# Reading a binding surface: a minibinder against SecD

The surface this binder covers combines a nonpolar patch, short strands, and loops that offer exposed backbone and positively charged side chains. It belongs to the preprotein translocase subunit SecD from Pseudomonadota, and the sequence shown may be a single domain.

Target sequence: MKAEDILPDERNQAELNGVVIRKGTVAAFLANAKAWCDSSTDPAHKQAAERDILDAMPALQALGLFEVLSVRNAALRKMITRMHG

Starting minibinder, 93 residues: SDEEEEAKEIIKQIEEELKKLAKKLAKKFGDSEEKLDKVEIAYSSFEELFDALLDEIADGSGDSVEVILVADPLFDVDDFRDFFIRFIKRVAS

Structure prediction before any mutation:
Amino acid sequence: MKAEDILPDERNQAELNGVVIRKGTVAAFLANAKAWCDSSTDPAHKQAAERDILDAMPALQALGLFEVLSVRNAALRKMITRMHG
Amino acid sequence: SDEEEEAKEIIKQIEEELKKLAKKLAKKFGDSEEKLDKVEIAYSSFEELFDALLDEIADGSGDSVEVILVADPLFDVDDFRDFFIRFIKRVAS
């Protein structure tokens, strides 16, 4: 799931430090993280969720989401920090 | 549990304060569509987070992604308000 699937590509985006951010980025991350962590998720869906999570990391970091929250799921945290700490 | 109900009340209080702050900032930036878009995105991002946190608490699921406010005593309404102000300044600068 991508942010634009929740909010169409309209005037609901902005740029921060060269990174495009838009409405739905956080909601999409949480939905993808749930799917990725759920053991019942089929492999293709899990792979797509992982791809979408990693693609969203620059936007989530630009928003500063992880300044006030931490990912408790150890596997997800490791996967995310493997790309960029 | 009593801790879960207290956490839900705190999150709702934070959400209400952020909504008031977002409206105040939208009035301040009323002539700049770019800054209004940034305020709207910032508020929407926190609203998405808080709605998800409330659903997680209500659901009680231990098998999904748990996004739990770390160190409940370290983050209250004022801490989130201050973070939101810093966040908006980053986005609007």
């Amino acid at each position: 799931m991508k942010a634009e699937d929740i909010l169409p590509d309209e005037r609901n985006q902005a740029e921060l430090n060269g990174v495009v951010i838009r409405k739905g980025t956080v909601a999409a991350f949480l939905a993808n993280a749930k799917a990725w962590c759920d053991s019942s998720t089929d492999p293709a869906h899990k792979q797509a969720a992982e791809r979408d999570i990693l693609d969203a990391m620059p936007a989530l970091q630009a928003l500063g989401l992880f300044e006030v929250l931490s990912v408790r799921n150890a596997a997800l945290r490791k996967m995310i920090t493997r790309m960029h700490g | 549990s009593d801790e879960e109900e207290e956490a839900k009340e705190i999150i709702k209080q934070i959400e209400e304060e952020l909504k008031k702050l977002a409206k105040k900032l939208a009035k301040k930036f009323g002539d700049s569509e770019e800054k209004l878009d940034k305020v709207e995105i910032a508020y929407s991002s926190f609203e998405e987070l808080f709605d998800a946190l409330l659903d997680e608490i209500a659901d009680g699921s231990g098998d999904s992604v748990e996004v739990i406010l770390v160190a409940d005593p370290l983050f209250d309404v004022d801490d989130f308000r201050d973070f939101f102000i810093r966040f908006i300044k980053r986005v609007a600068s």

All structures and effects on binding here are computed, not measured.

At the start, the binder's second helix lays I41 against the target's strands, pairs E40 with target K23, and points E48 at the backbone of target G24, V26 and A27. Its third helix covers target L63 and V68. Each variant is built on, and compared with, the best design so far, called the template.

## E66W and V70Q

What happens when two binder loop positions take tryptophan and glutamine?

Prediction: The pair is strongly damaging. Binder E66 only grazes target R72, and binder V70 has no steady partner. The variant cannot be placed reliably, and those sparse contacts do not explain why.

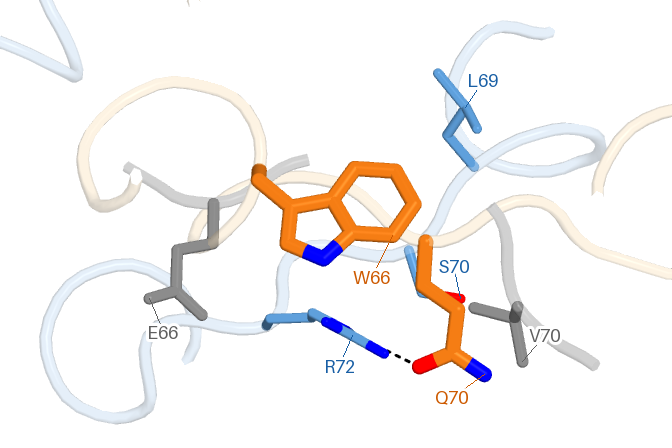
E66W and V70Q near target L69, S70 and R72, with old side chains gray, new ones orange and target residues blue. Only one of the repeated predictions is pictured each time, with dashes for its possible hydrogen bonds; only those that persist from model to model count as bonds in the text.

## S45R and D63H

How does the binder respond to arginine in its second helix and histidine in a loop?

Prediction: These changes are severely damaging, leaving no dependable pose. Binder S45 lightly touches target V26 and L63, while binder D63 makes no lasting contact. Arginine may be too long for the serine's space, though histidine could contribute.

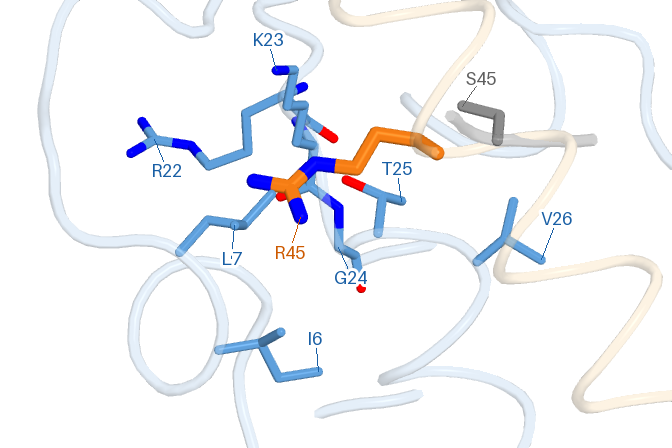
S45R, laid onto the template's pose, beside target R22 through V26.

## I41K and F75H

Suppose two nonpolar binder residues become lysine and histidine: what follows?

Prediction: The result is strongly damaging. Binder I41 rests against target N12 to A14 and I21 to K23, whereas F75, in a binder loop, has no steady contact. No convincing complex forms, plausibly because a charge enters a closely packed site.

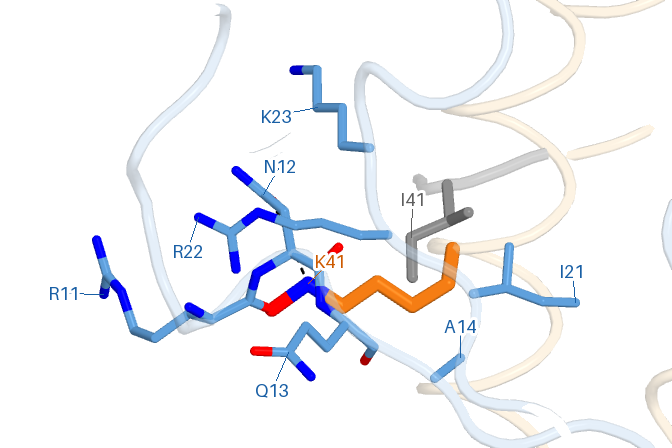
I41K among target R11 to A14 and I21 to K23.

## V70S, F75K and F83M

What comes of two polar loop residues and a methionine in the third helix?

Prediction: This set is highly advantageous, and it becomes the template. Binder S70 meets target V68, which the valine did not steadily reach. Binder M83 keeps the phenylalanine's contact with V68 but gives up target G64 and E67, and binder position 75 still has no partner.

Binder F46 and F87 also gain contact with target V68, and binder V91 with target L63. A better fit around this nonpolar patch is a reasonable inference, but no single change can take the credit.

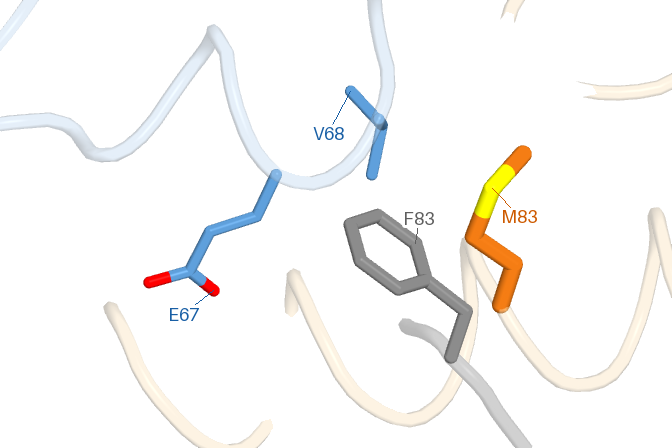
F83M beside target E67 and V68, with the old binder laid onto the new pose.

## D37L, A42L and M83L

What do three leucines in the binder's helices do?

Prediction: Together they are damaging. Binder L37 keeps target A14 and adds R11, binder L42 newly brushes target L63, and binder L83 stays on target V68. Losses elsewhere may outweigh this: binder I41 leaves target R22, binder F46 leaves V68, and binder E56 loses its salt bridge to target K34.

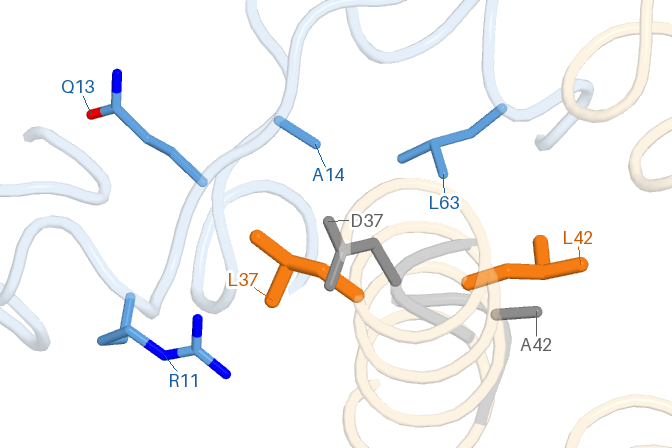
D37L and A42L with target R11, Q13, A14 and L63.

## E40H, I41R and F87Y

How do histidine, arginine and tyrosine fare at these helical interface positions?

Prediction: They are heavily damaging, with no reliable placement. In the template, binder E40 pairs with target K23, binder I41 covers the neighboring strands, and binder F87 covers target L63, G64 and V68. Removing an acid and adding a positive charge near K23 may cause repulsion.

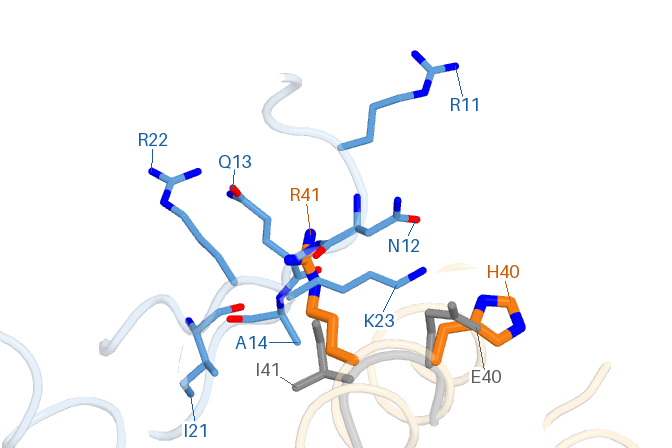
I41R and E40H, laid onto the template's pose, near target R11, A14, I21 and K23.

## D37E, L49R and M83V

What if an acid lengthens, a leucine becomes arginine and a methionine shortens?

Prediction: The combination is strongly damaging. Binder D37, L49 and M83 touch target A14, L69 and V68 respectively, and the variant has no trustworthy pose. A charge against nonpolar L69 is one likely cause, although it is not tested alone.

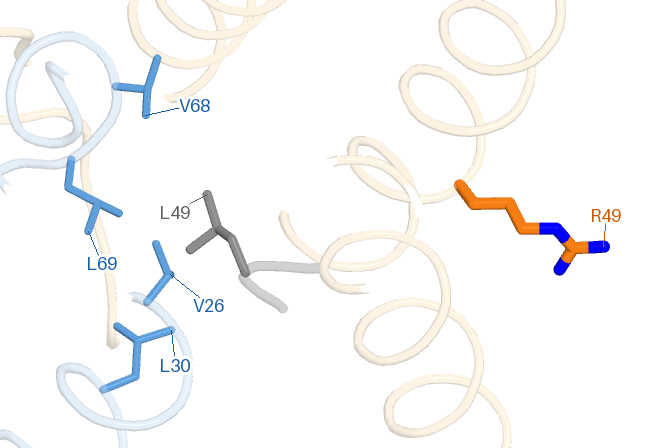
L49R, laid onto the template's pose, near target V26, L30, V68 and L69.

## S45N, E66P and F87Q

Where do two helical amides and a loop proline leave the design?

Prediction: They are tolerated, with essentially no change, so the template stays. Binder N45 keeps target L63 and adds hydrogen bonds to the backbone of target R22, T25 and V26. Binder P66 retains the backbone bond to target R72, adds one to N73, and nestles against target A33, C37 and L76.

Binder Q87, however, trades the phenylalanine's contacts with target L63, G64 and V68 for E67, and binder R90 loses its salt bridge to that glutamate. Gains and losses may cancel.

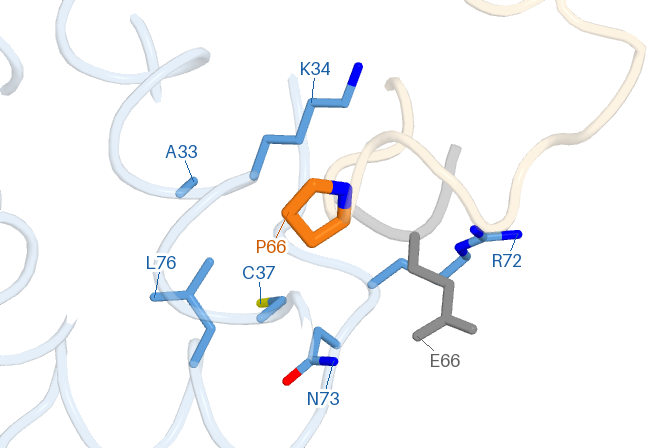
E66P with target A33, C37, R72, N73 and L76.

## E40K, I41V and E48R

What happens when the second helix reverses two charges and trims an isoleucine?

Prediction: This is severely damaging, and no clear pose emerges. Lysine cannot replace binder E40 in its salt bridge to target K23. Arginine is likewise ill suited to replace binder E48, which probably accepts hydrogen bonds from target backbone amides. The share due to valine on the target's strands is unresolved.

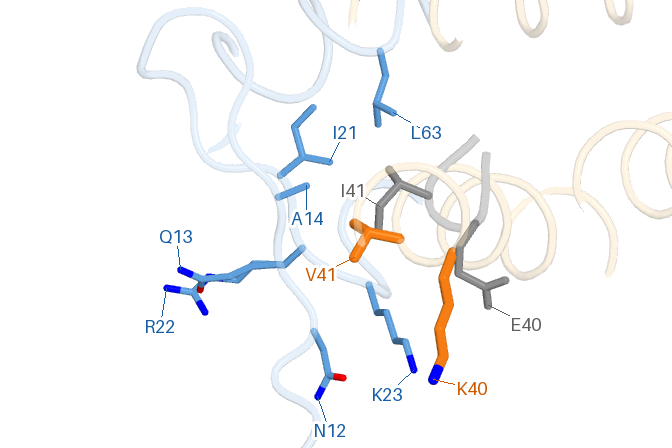
I41V and E40K near target Q13, A14, I21 and K23.

## F46H and V67I

How does the binder take a helical histidine and a slightly larger strand residue?

Prediction: The two are strongly damaging. Binder F46 lies against target V68, while binder V67 skims target F29 and L69 to R72. Without a dependable new pose, lost nonpolar packing and crowding at the strand both remain possible.

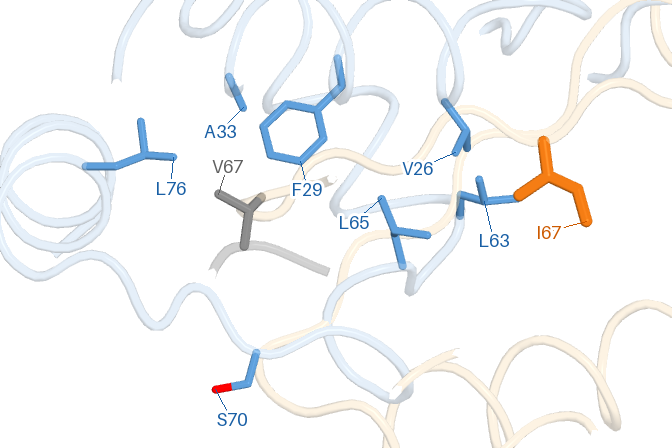
V67I, laid onto the template's pose, near target F29, A33, L65 and S70.

## I41F, G62S and S70A

What does an aromatic ring at binder position 41 bring, alongside two small loop changes?

Prediction: The variant is markedly damaging. Binder F41 reaches the same residues as isoleucine, and binder position 62 remains unengaged. Binder A70 touches target R72 instead of V68, and binder D37, K38 and E40 lose their packing on target A14, L16 and K23. Despite new contacts from binder S64 and F80, the ring's bulk or the missing hydroxyl may spoil the fit.

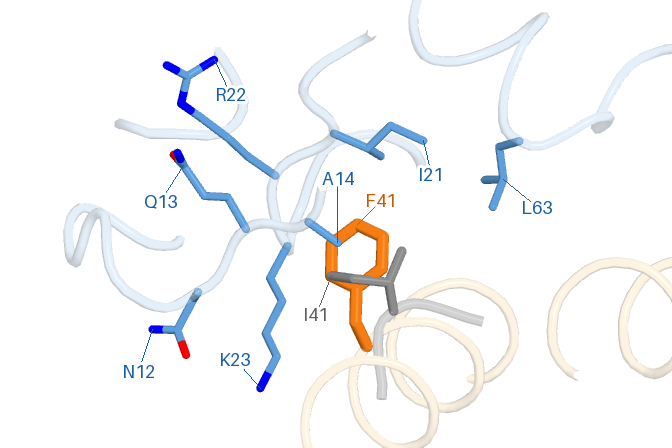
I41F among target Q13, A14 and I21 to K23.

## I41V and A71I

And what of valine at that position, paired with a loop isoleucine?

Prediction: The pair is tolerated, about level with the template, and is not carried forward. Binder V41 holds target Q13, A14 and I21 but releases R22 and K23. Binder position 71 stays free of steady contact, while binder L36 and E40 gain target R11. A smaller branched, nonpolar residue seems adequate here.

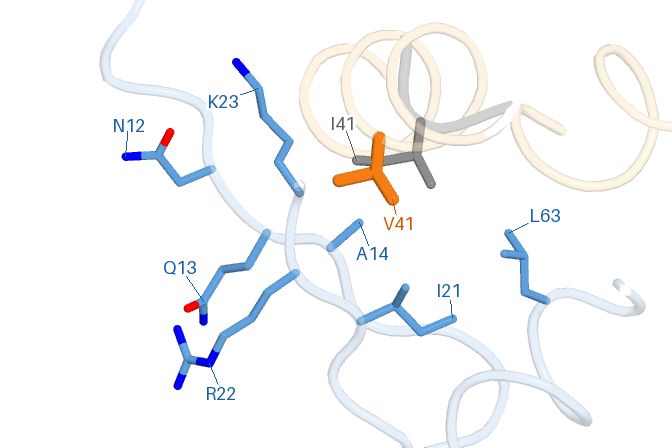
I41V beside target Q13, A14 and I21 to K23.

## E40V and E48D

What follows when one helical glutamate becomes valine and another aspartate?

Prediction: The effect is strongly damaging, with no settled pose. Valine removes binder E40's salt bridge to target K23. Aspartate keeps binder E48's charge but may be too short to reach the backbone of target G24, V26 and A27.

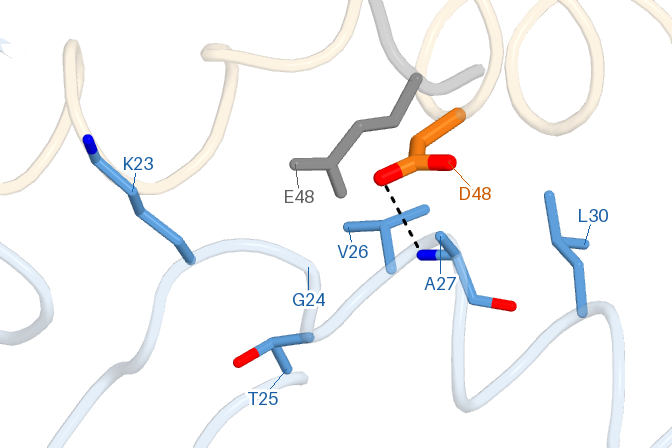
E48D with target K23 through A27 and L30.

## I41T, E48T and I68V

How do two helical threonines and a smaller strand residue perform?

Prediction: They are severely damaging, and the binder's position becomes uncertain. Threonine adds polarity where binder I41 covers the target's strands, and lacks the reach and charge that binder E48 brings to the target backbone. Either could matter, as could binder I68's light touch on target V68 to S70.

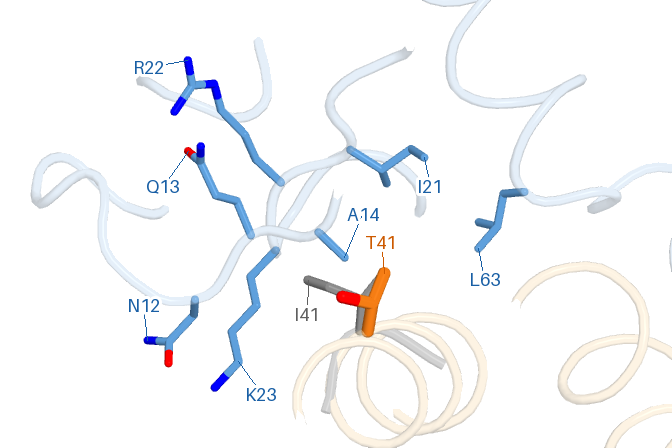
I41T, laid onto the template's pose, near target Q13, A14, I21 and K23.

## E48Y and F87K

Suppose the second helix gains a ring and the third swaps one for lysine: what then?

Prediction: The exchange is heavily damaging and yields no credible pose. It removes both the binder carboxylate that bonds to target G24, V26 and A27 and the ring covering target L63 and V68. Both sites probably receive mismatched chemistry.

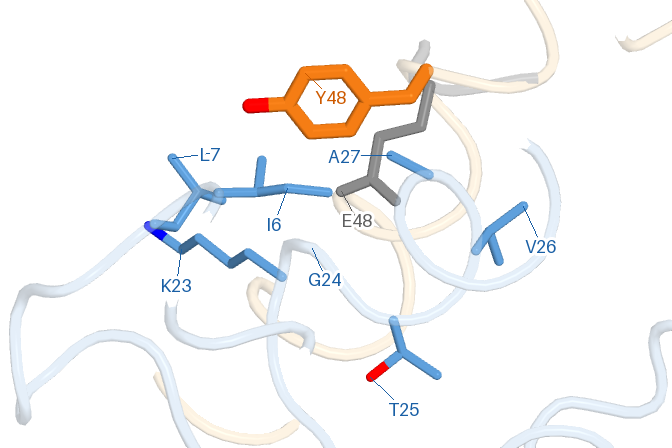
E48Y near target I6, L7 and K23 through A27.

## I41S and E66L

What is the effect of serine in the second helix and leucine in the loop?

Prediction: It is strongly damaging, with no reliable complex. Serine probably leaves much of binder I41's site on the target's strands unfilled. Binder E66 bonds to target R72 through its backbone, which leucine could in principle also do.

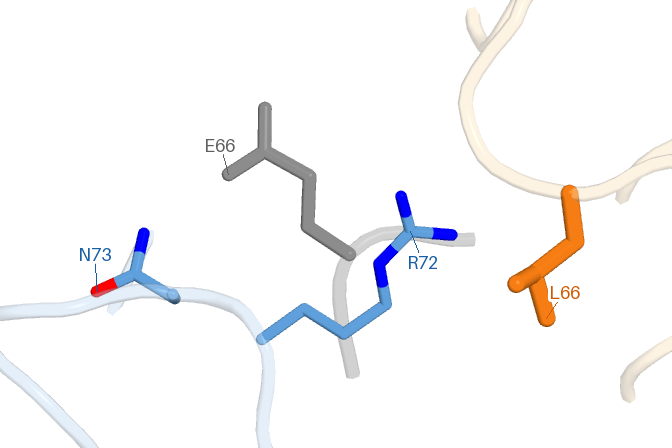
E66L, laid onto the template's pose, beside target R72 and N73.

## V65G and E66P

What does a glycine followed by a proline do to the loop before the binder's first strand?

Prediction: The pair is highly advantageous and joins the template. Where binder V65 only grazes target R72, G65 makes a backbone hydrogen bond to it, as binder D63 now does too. Binder P66 keeps the backbone bond to R72, adds one to target N73 and touches target A33.

Binder E56's salt bridge to target K34 is lost. Glycine may permit a turn that proline then steadies, but their separate effects are unknown.

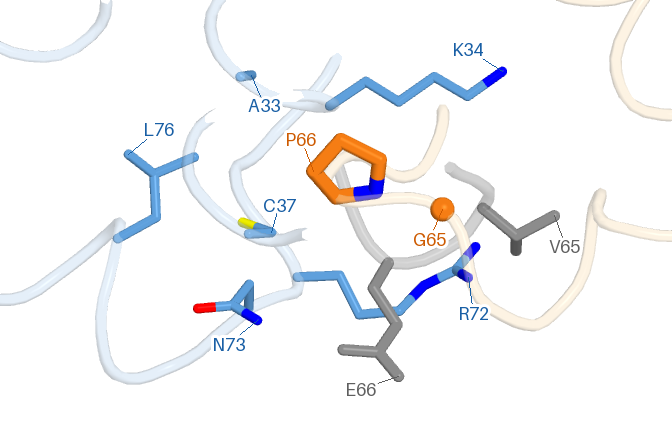
E66P and V65G with target A33, C37, R72 and N73.

## A42L and D72I

What happens when two binder positions without steady contacts take larger nonpolar groups?

Prediction: The outcome is strongly damaging. Binder L42 brushes target L63 and binder I72 reaches target V68, but the pose shifts. Binder D63 loses its bond to target R72, and binder P66 leaves target A33. The added contacts appear to cost better ones.

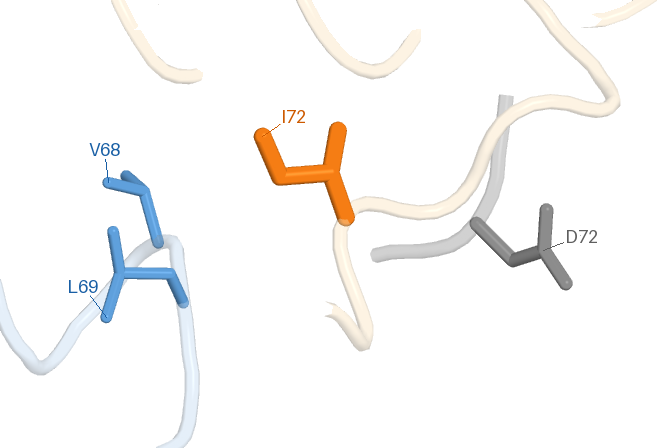
D72I near target V68 and L69, with the old binder laid onto the new pose.

## I41V, S45N and A71I

How do these previously seen changes behave together on the present template?

Prediction: Combined, they are damaging. Binder N45 again bonds to the backbone of target R22, T25 and V26, and binder I71 now reaches target L69. Yet the binder shifts: its V41 gains target N12 but loses A14 and K23, and its L36, D37 and K38 lose their packing. Changes tolerated in one setting need not transfer to another.

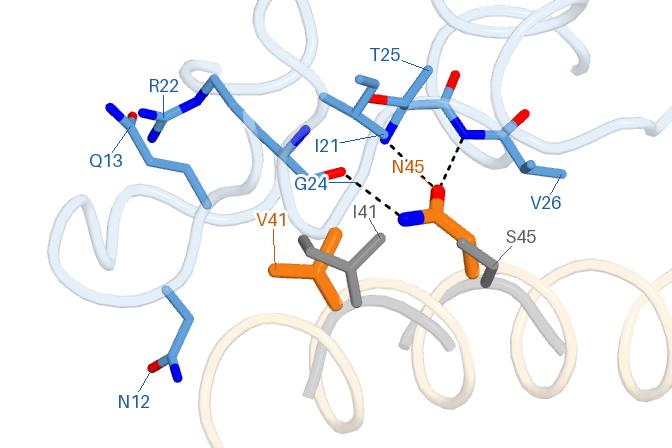
I41V and S45N with target N12, Q13, I21, R22, T25 and V26.

## The resulting design

The best design carries V65G, E66P, V70S, F75K and F83M, and is predicted to bind far better than the start.

Final sequence: SDEEEEAKEIIKQIEEELKKLAKKLAKKFGDSEEKLDKVEIAYSSFEELFDALLDEIADGSGDSGPVILSADPLKDVDDFRDMFIRFIKRVAS

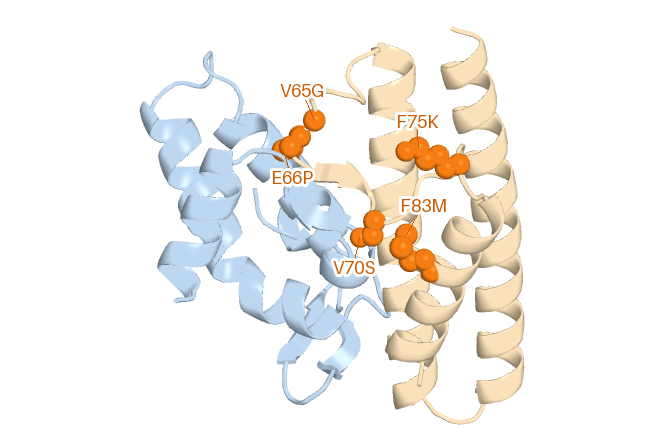
The whole final complex, with the target pale blue, the binder pale orange and side chains that differ from the start as orange spheres.

## What does this target want from a binder?

Along the binder's second helix, the predictions favor glutamate at 40 for target K23, a branched nonpolar residue at 41 for the target's strands, glutamate at 48 for the backbone of target G24, V26 and A27, and leucine at 49 for target L69.

In the following loop and strand, they favor backbone pairing. Binder G65 and P66 meet target R72 and N73, binder I68 pairs with target S70, and binder S70 hydrogen-bonds to the backbone of target V68. Over target L63 and V68, they favor a nonpolar face, supplied by binder M83, F84, F87 and V91.

The predictions disfavor variants with polar, charged or aromatic residues at binder position 41, replacements for E40 or E48, positive charges facing the nonpolar patch, or leucine at 42. Because every variant combines changes, these preferences are inferences. Across them, preserving the fit of the whole interface appears to count for more than adding a local contact.